Substitutions in a nanobody against a nuclear transport factor 2 family protein

The target is a nuclear transport factor 2 family protein from Alphaproteobacteria: MTPTQKAALDQFYAGATAQDASMIRPLLTDDFTFKAPMMNFDEPDAYVAHLVGFCGYVKDSRHIAQGNHVVHVFTLVATMPDGEKELEMCDIFTFVGDKIARQELYTDSKQFPDEQAA

The starting nanobody, numbered sequentially along its chain: QVQLQESGGGLVQPGSSLRLSCAASGFDFGKSIMAWVRQAPGKGPEWVSSILRGDSGTWYATSVKGRFSISRDNPSKTLYLQMNSLRPEDSAVYYCARGGFLALLFGLGYRGQGTQVTVSS

This is the structural model for those sequences.
Amino acid sequence: MTPTQKAALDQFYAGATAQDASMIRPLLTDDFTFKAPMMNFDEPDAYVAHLVGFCGYVKDSRHIAQGNHVVHVFTLVATMPDGEKELEMCDIFTFVGDKIARQELYTDSKQFPDEQAA
Amino acid sequence: QVQLQESGGGLVQPGSSLRLSCAASGFDFGKSIMAWVRQAPGKGPEWVSSILRGDSGTWYATSVKGRFSISRDNPSKTLYLQMNSLRPEDSAVYYCARGGFLALLFGLGYRGQGTQVTVSS
């Protein structure tokens, strides 16, 4: 992981924790895409607006990097209406130059409680 | 207990309008981020629109911008989706959902049973 890639990812997650769109949006390319199991974004401004609605932080970070790709394995501590949830996550970031062009989020959906009460 | 119940779907012709409603209970509706998500047969869930807390605004997927309008009525705890100029590709089960970024992405938030919208000639 290059120093520039590390600085970008540190700012990305710090911006998410601070709920500050101005820390995050400059890190993304204009054609940035986000992909996850239940939802995709193809508009970076919409993605950032939703991301800064996040309440929580990350811990136990590990990084594996090759070229313009960085894999971030972490525990997400999310503040939910019914308490804090700890979730094991993997992000794959694809860089174009110094900016993030793609983020792919992988996780085991069995970590998540049933979304509806029977 | 959080409950969300969608209604207002139906079978309509292309170019028609529909208004979806979502009745909410069991949480502080006015302080919650609310969204509409849809799922067509054989496809994964697709985010349609969100309405953020306070005056932070409304957001729309590219495929529905200019045709759909999200709104909320906090006293009645009701979320709405006005769908105009409907196209066959809008056919899906529409779900109302509560929660921030992660709740929407992973279904950590609560969603209702959905309402079917079918647009066919």

Every structure and every effect on binding described here comes from computation, and none has been measured.

The first mutant, S50E in CDR2, is expected to hurt. The binder's Ser50 sits against target His50 and hydrogen bonds to it, whereas with glutamate the nanobody cannot be placed reliably. The longer, charged side chain probably does not fit where a small hydroxyl does. The starting design remains the baseline.

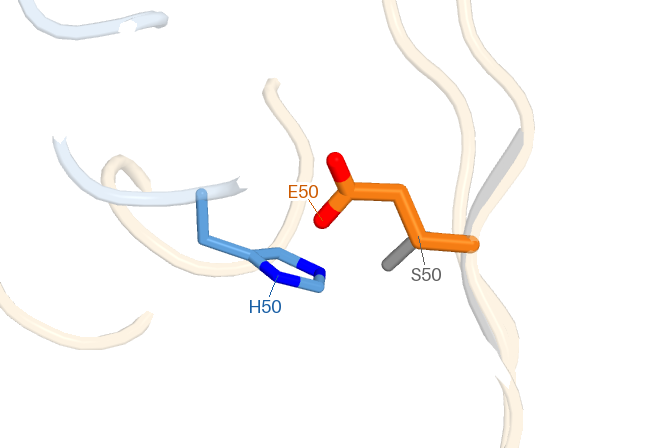
S50E beside target His50, overlaid on the earlier pose, with the old side chain gray, the new one orange and the target blue. The close-ups each come from a single predicted structure, whose polar contacts are dashed; the text goes by what most predictions agree on, which may be fewer bonds.

G107E, in CDR3, is predicted to be neutral. Glycine only grazes target Met38, and glutamate makes fuller contact. However, binder Leu105 loses its backbone hydrogen bond with that methionine, and binder Phe106 leaves target Pro37. The gain and losses may cancel, and the substitution is not kept.

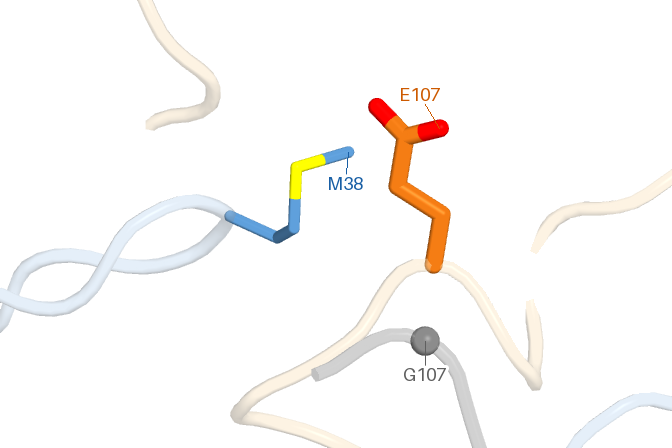
G107E beside target Met38, with the old binder laid onto the new pose.

With I33L, F101L and L104D together, predicted affinity rises. In CDR1, Leu33 reaches target Ala49 and His50, where isoleucine had no lasting contact. In CDR3, Leu101 gives up target Tyr47, keeps Leu51 and Phe54, and forms a backbone hydrogen bond with His50. Binder Asp104 retains target Met39, adds Phe41 and also hydrogen bonds to His50, a natural partner for a carboxylate. All three substitutions converge on that histidine, though none can be credited alone. This mutant becomes the baseline.

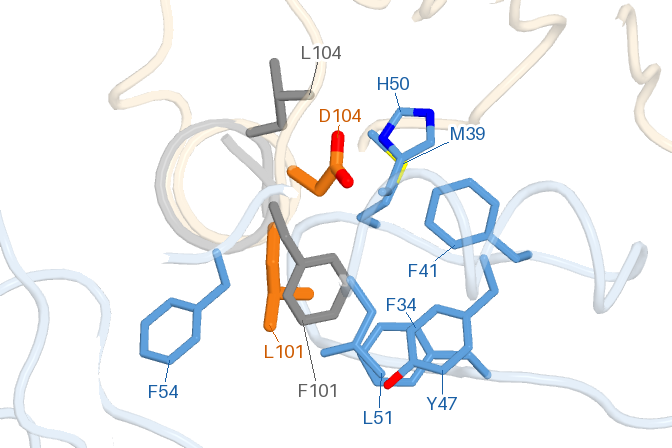
F101L and L104D among target Met39, Phe41, Tyr47, His50, Leu51 and Phe54.

G57E, in CDR2, comes out ahead in the prediction and is carried forward. Neither glycine nor glutamate holds a contact with the target here, so the contacts do not explain the gain.

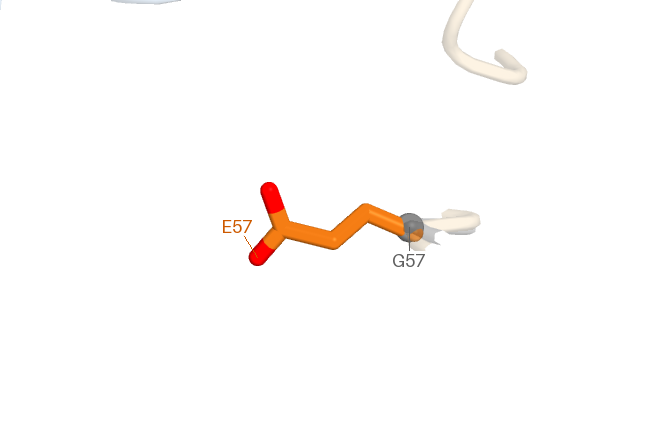
G57E, with no target residue near enough to draw.

W59G is predicted to be strongly deleterious. The binder's Trp59, in CDR2, lies against Asp45, Ala46 and Ala49 on a target helix, where the small alanines plausibly leave room for a broad, flat ring. Glycine removes that whole side chain, and no dependable binding arrangement emerges. The baseline keeps its tryptophan.

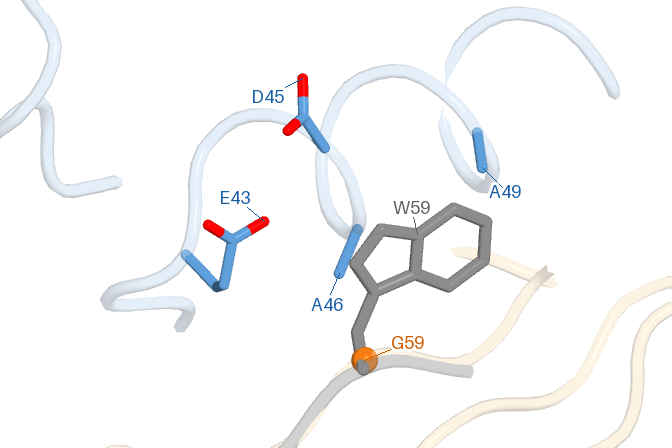
W59G overlaid on the earlier pose, with target Glu43, Asp45, Ala46 and Ala49.

Pairing L33S with W59Y makes predicted affinity fall sharply. In the baseline, binder Leu33 touches target His50 and binder Trp59 covers the same helix, while the mutant's position is uncertain. Both replacements are smaller and more polar, so lost nonpolar surface is a likely cause, but their shares cannot be separated.

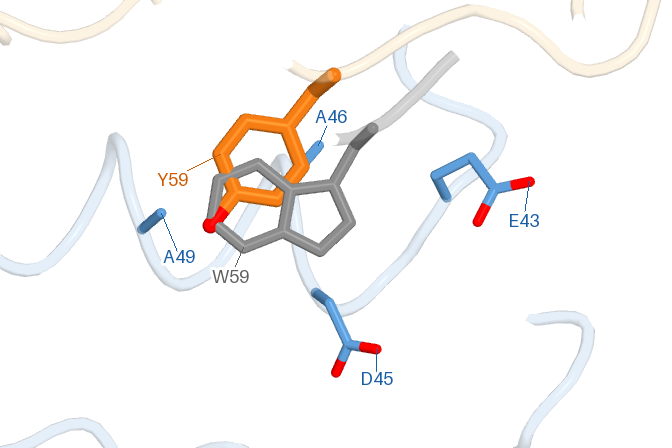
W59Y with target Glu43, Asp45, Ala46 and Ala49.

The CDR3 pair A103D and F106L is expected to help. Binder position 103 has no persistent contact before or after. Phe106 reaches target Leu87, Met89, Thr107, Ser109 and Phe112, of which leucine keeps only Phe112. Binder Leu105 also loses target Phe34, and binder Leu108 loses target Phe112. These thinner contacts do not account for the improvement. Both substitutions join the baseline.

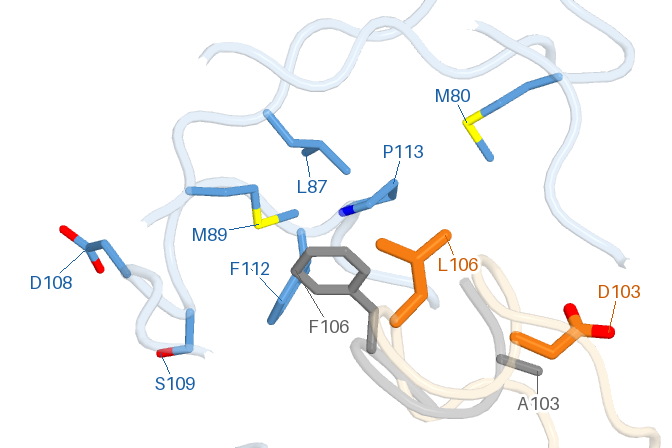
F106L and A103D, with target residues including Leu87, Met89, Ser109 and Phe112.

W59N with L108R comes out far behind in the prediction. Binder Trp59 now spans target Glu43, Asp45, Ala46 and Ala49, while binder Leu108 merely brushes target Glu115. The mutant yields no trustworthy model of the complex. Given W59G, the missing ring is the likelier cause, although arginine may contribute.

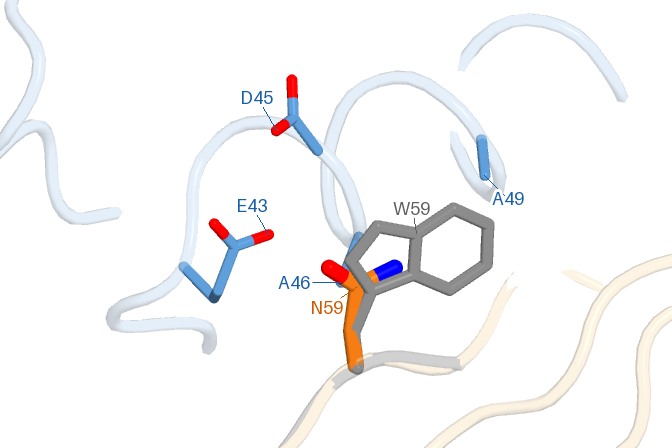
W59N overlaid on the earlier pose, with target Glu43, Asp45, Ala46 and Ala49.

Combining W59Y and G100L is expected to hurt badly. Tyrosine still covers target Asp45, Ala46 and Ala49 but misses Glu43. Leu100 meets target Gly53, where glycine only skimmed His50, and other CDR3 residues gain contacts with target His50, Phe54 and Met80. Meanwhile, the binder's framework residues Val37 and Trp47 lose target Met39, and Trp47 loses its backbone hydrogen bond to target Asn40. The added loop contacts apparently cannot make up for these losses.

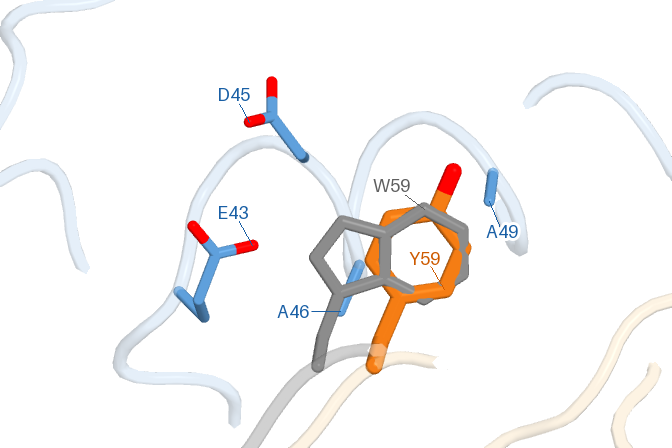
W59Y beside target Glu43, Asp45, Ala46 and Ala49.

Predicted affinity falls with D104S alone. Serine preserves the hydrogen bond to target His50 but lacks aspartate's packing against Met39 and His50. The binder's Leu105 trades the target's Leu105 for its Phe34, Phe41 and Tyr47, and binder Trp47 loses its bond to target Asn40. A hydrogen bond by itself seems insufficient here, so aspartate's size or charge may matter too. Asp104 stays.

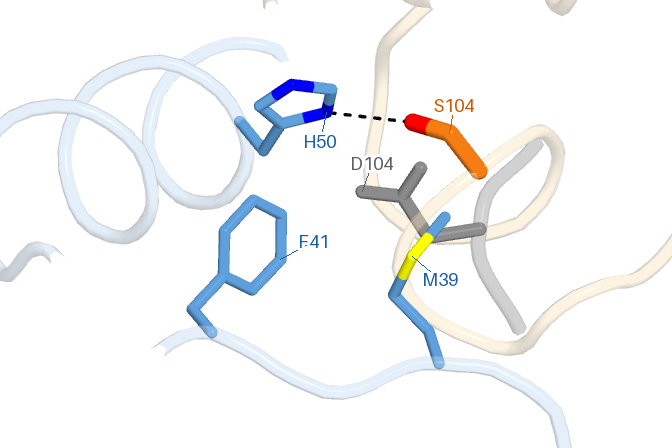
D104S with target Met39, Phe41 and His50.

The triple mutant L33N, W59V and L106F is predicted to be highly deleterious. It alters the residues facing target Ala49 and His50, the surface from Glu43 to Ala49, and Phe112, respectively, and it cannot be positioned with confidence. Earlier baselines tolerate binder Phe106, which points suspicion toward the polar Asn33 and the small, branched Val59.

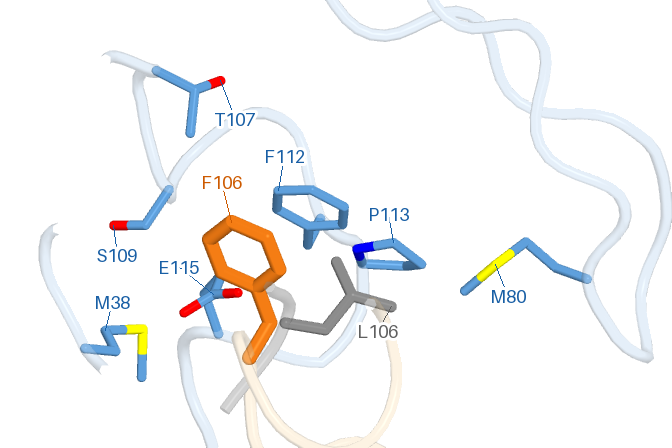
L106F with target residues including Met80, Thr107, Ser109 and Phe112.

G100L plus L101T brings a steep fall in predicted affinity. Leu100 presses against target His50 and Gly53, adding to glycine's faint contact, but Thr101 loses leucine's backbone bond to target His50 and its hold on Leu51 and Phe54. The nanobody shifts: its Leu102 leaves target Ala78, and its Asp104 loses target Met39 and the hydrogen bond to His50. Added bulk at 100, a short polar residue at 101, or both may unseat the loop.

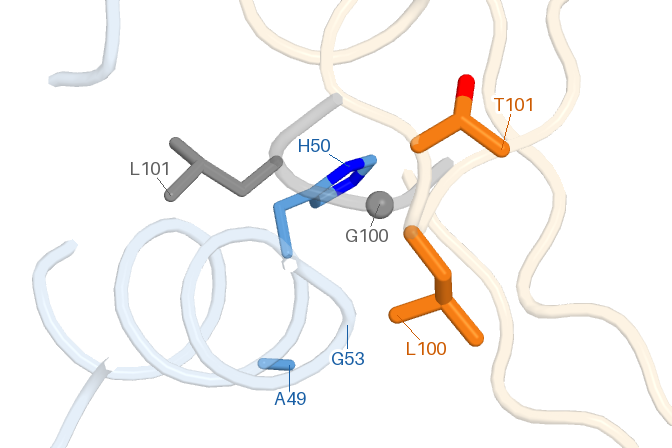
L101T and G100L near target Ala49, His50 and Gly53, with the old binder laid onto the new pose.

S50W together with W59I lands far behind the baseline in the prediction. Binder Ser50 normally hydrogen bonds to target His50, and binder Trp59 covers the neighbouring helical surface. The mutant has no reliable placement. Tryptophan may crowd the first site, while isoleucine probably cannot supply a flat face at the second.

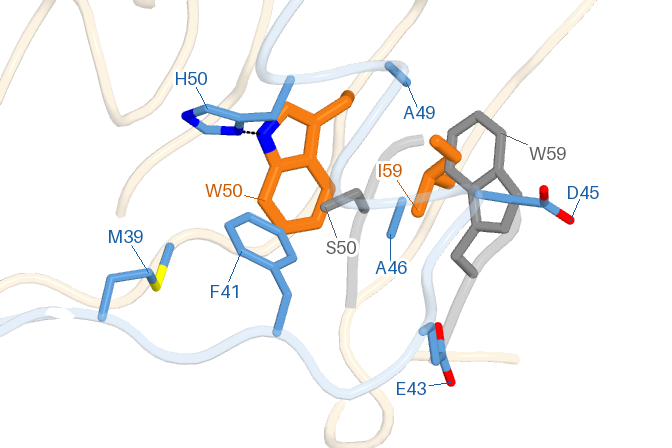
W59I and S50W with target residues including Glu43, Ala46, Ala49 and His50.

L33D, S50K and L106I are jointly expected to hurt a great deal. The first two put charges where leucine and serine meet target His50, and the third changes the branching of the side chain against target Phe112. The modelled complex is too uncertain to give new contacts. As with glutamate and tryptophan, lysine may be too large for binder position 50, though this mutant does not isolate it.

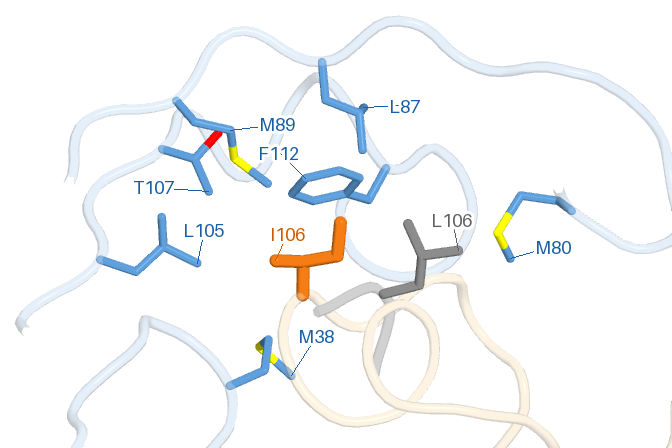
L106I with target residues including Met80, Leu87, Met89 and Phe112.

For L33M, G100R and L102N, predicted affinity drops steeply. Methionine keeps leucine's contacts with target Ala49 and His50, and arginine reaches target Gly53. Asn102 exchanges target Ala78 for Phe54 and hydrogen bonds to the backbone of Cys55 and Thr79. Yet binder Trp47 loses its bond to target Asn40, and the Leu105 residues of the two chains separate. New hydrogen bonds may bring little net benefit, since polar groups must shed water to form them.

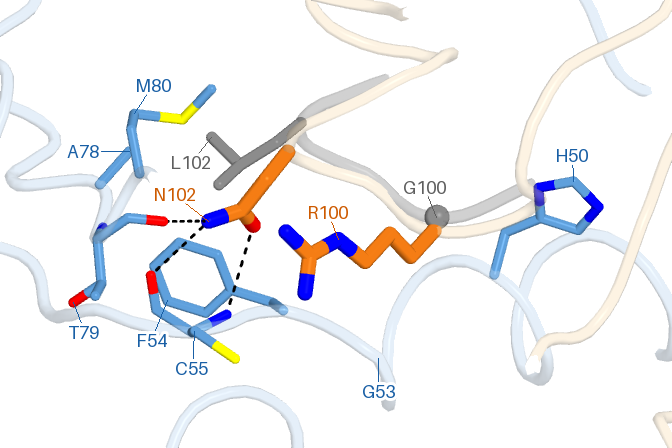
L102N and G100R with target residues including Gly53, Phe54, Cys55, Ala78 and Thr79.

L101H with L105I is predicted to be deleterious. His101 only skims target His50 and Gly53, giving up leucine's backbone bond and its contacts with target Leu51 and Phe54. Ile105 moves from target Leu105 to Phe34, Phe41, Tyr47, His50 and Leu51. The nanobody shifts and gains contacts through its Leu106 and Leu108, but its Trp47 and Asp104 both leave target Met39. The losses appear to outweigh the gains.

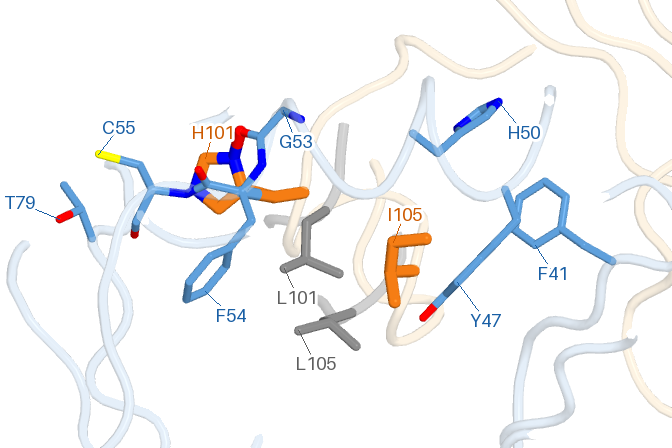
L105I and L101H near target Phe41, Tyr47, His50 and Gly53, with the old binder laid onto the new pose.

The mutant carrying D104L and L108P comes out far behind in the prediction. Leu104 touches target Met39, Phe41 and His50 but cannot make aspartate's side-chain hydrogen bond. Pro108 loses a marginal contact with target Glu115. Binder Trp47 also lets go of target Met39 and Asn40, and binder Leu102 of target Ala78. The missing hydrogen bond or proline's constraint on the loop could be responsible.

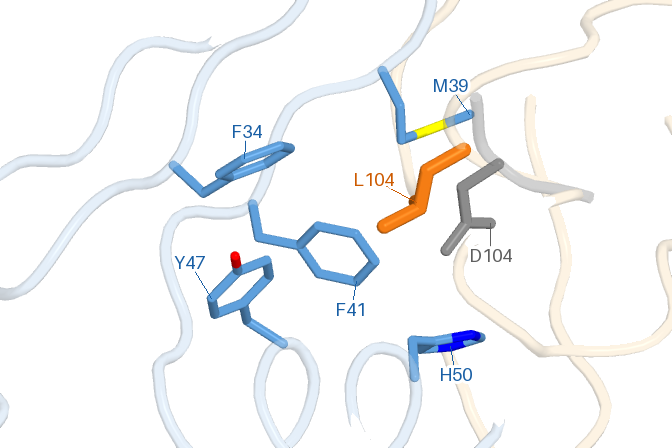
D104L with target Phe34, Met39, Phe41, Tyr47 and His50.

Predicted affinity falls when K31N, D55G and L108I are combined. Binder positions 31 and 55 have no sustained target contact in either form, and position 108 swaps a glancing contact with target Glu115 for one with Pro113. The contacts offer no clear explanation.

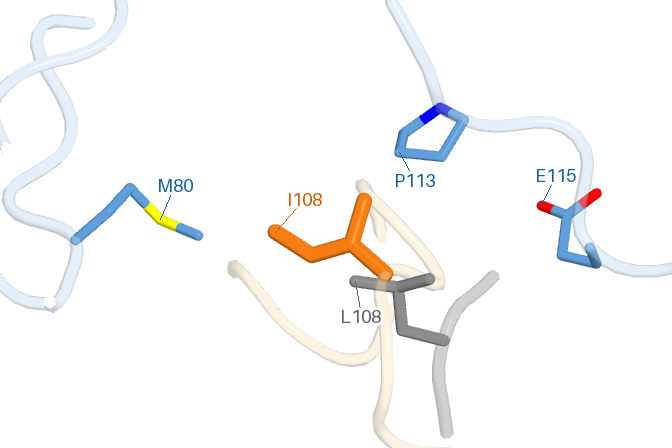
L108I with target Met80, Pro113 and Glu115.

L52A, L101F and D104L together are predicted to be neutral. Binder position 52 stays out of contact. Phe101 lacks leucine's backbone bond but spreads over target Met39, Tyr47, His50, Leu51 and Phe54, while Leu104 keeps target Met39 and His50 without a hydrogen bond. Elsewhere the binder gains contacts with target His50 and Phe54, and its Val37 and Trp47 lose target Met39. Broader nonpolar packing may offset the lost bonds, so leucine at 104 seems tolerable in some settings. The baseline is unchanged.

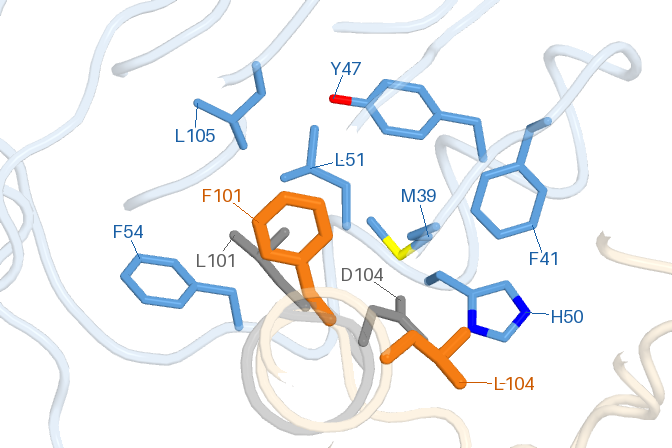
L101F and D104L with target residues including Met39, Tyr47, His50, Leu51 and Phe54.

The best design overall carries I33L, G57E, F101L, A103D, L104D and F106L, and comes out far ahead of the start in the prediction, with a confidently modelled interface: QVQLQESGGGLVQPGSSLRLSCAASGFDFGKSLMAWVRQAPGKGPEWVSSILRGDSETWYATSVKGRFSISRDNPSKTLYLQMNSLRPEDSAVYYCARGGLLDDLLGLGYRGQGTQVTVSS

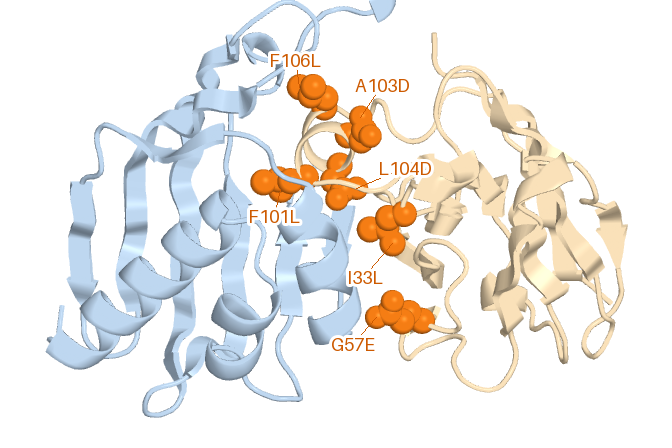
The final complex, with the target pale blue, the binder pale orange and side chains that differ from the start as orange spheres.

Against this target, the predictions favor a binder that surrounds target His50 and covers its helix. On the binder, that means tryptophan at 59, a small hydrogen-bonding serine at 50, and nonpolar residues at 33 and 101. Aspartate at 104 works well with Leu101, although a mutant with Phe101 and Leu104 does about as well. The framework contributes too: Val37, Pro45, Trp47 and Thr62 meet the target stretch from Met38 to Glu43. Binder leucines at 102, 105 and 106 add contacts with target Ala78, Leu105 and Phe112, and glutamate at 57 is favored without any steady contact.

The predictions argue against replacing binder Trp59 or enlarging Ser50. They also disfavor bulk at 100 and polar residues at 33, 101 and 102, though that evidence comes only from combined substitutions. Extra CDR3 contacts bring no predicted gain in the mutants where binder Trp47 loses its hold on target Met39 or Asn40.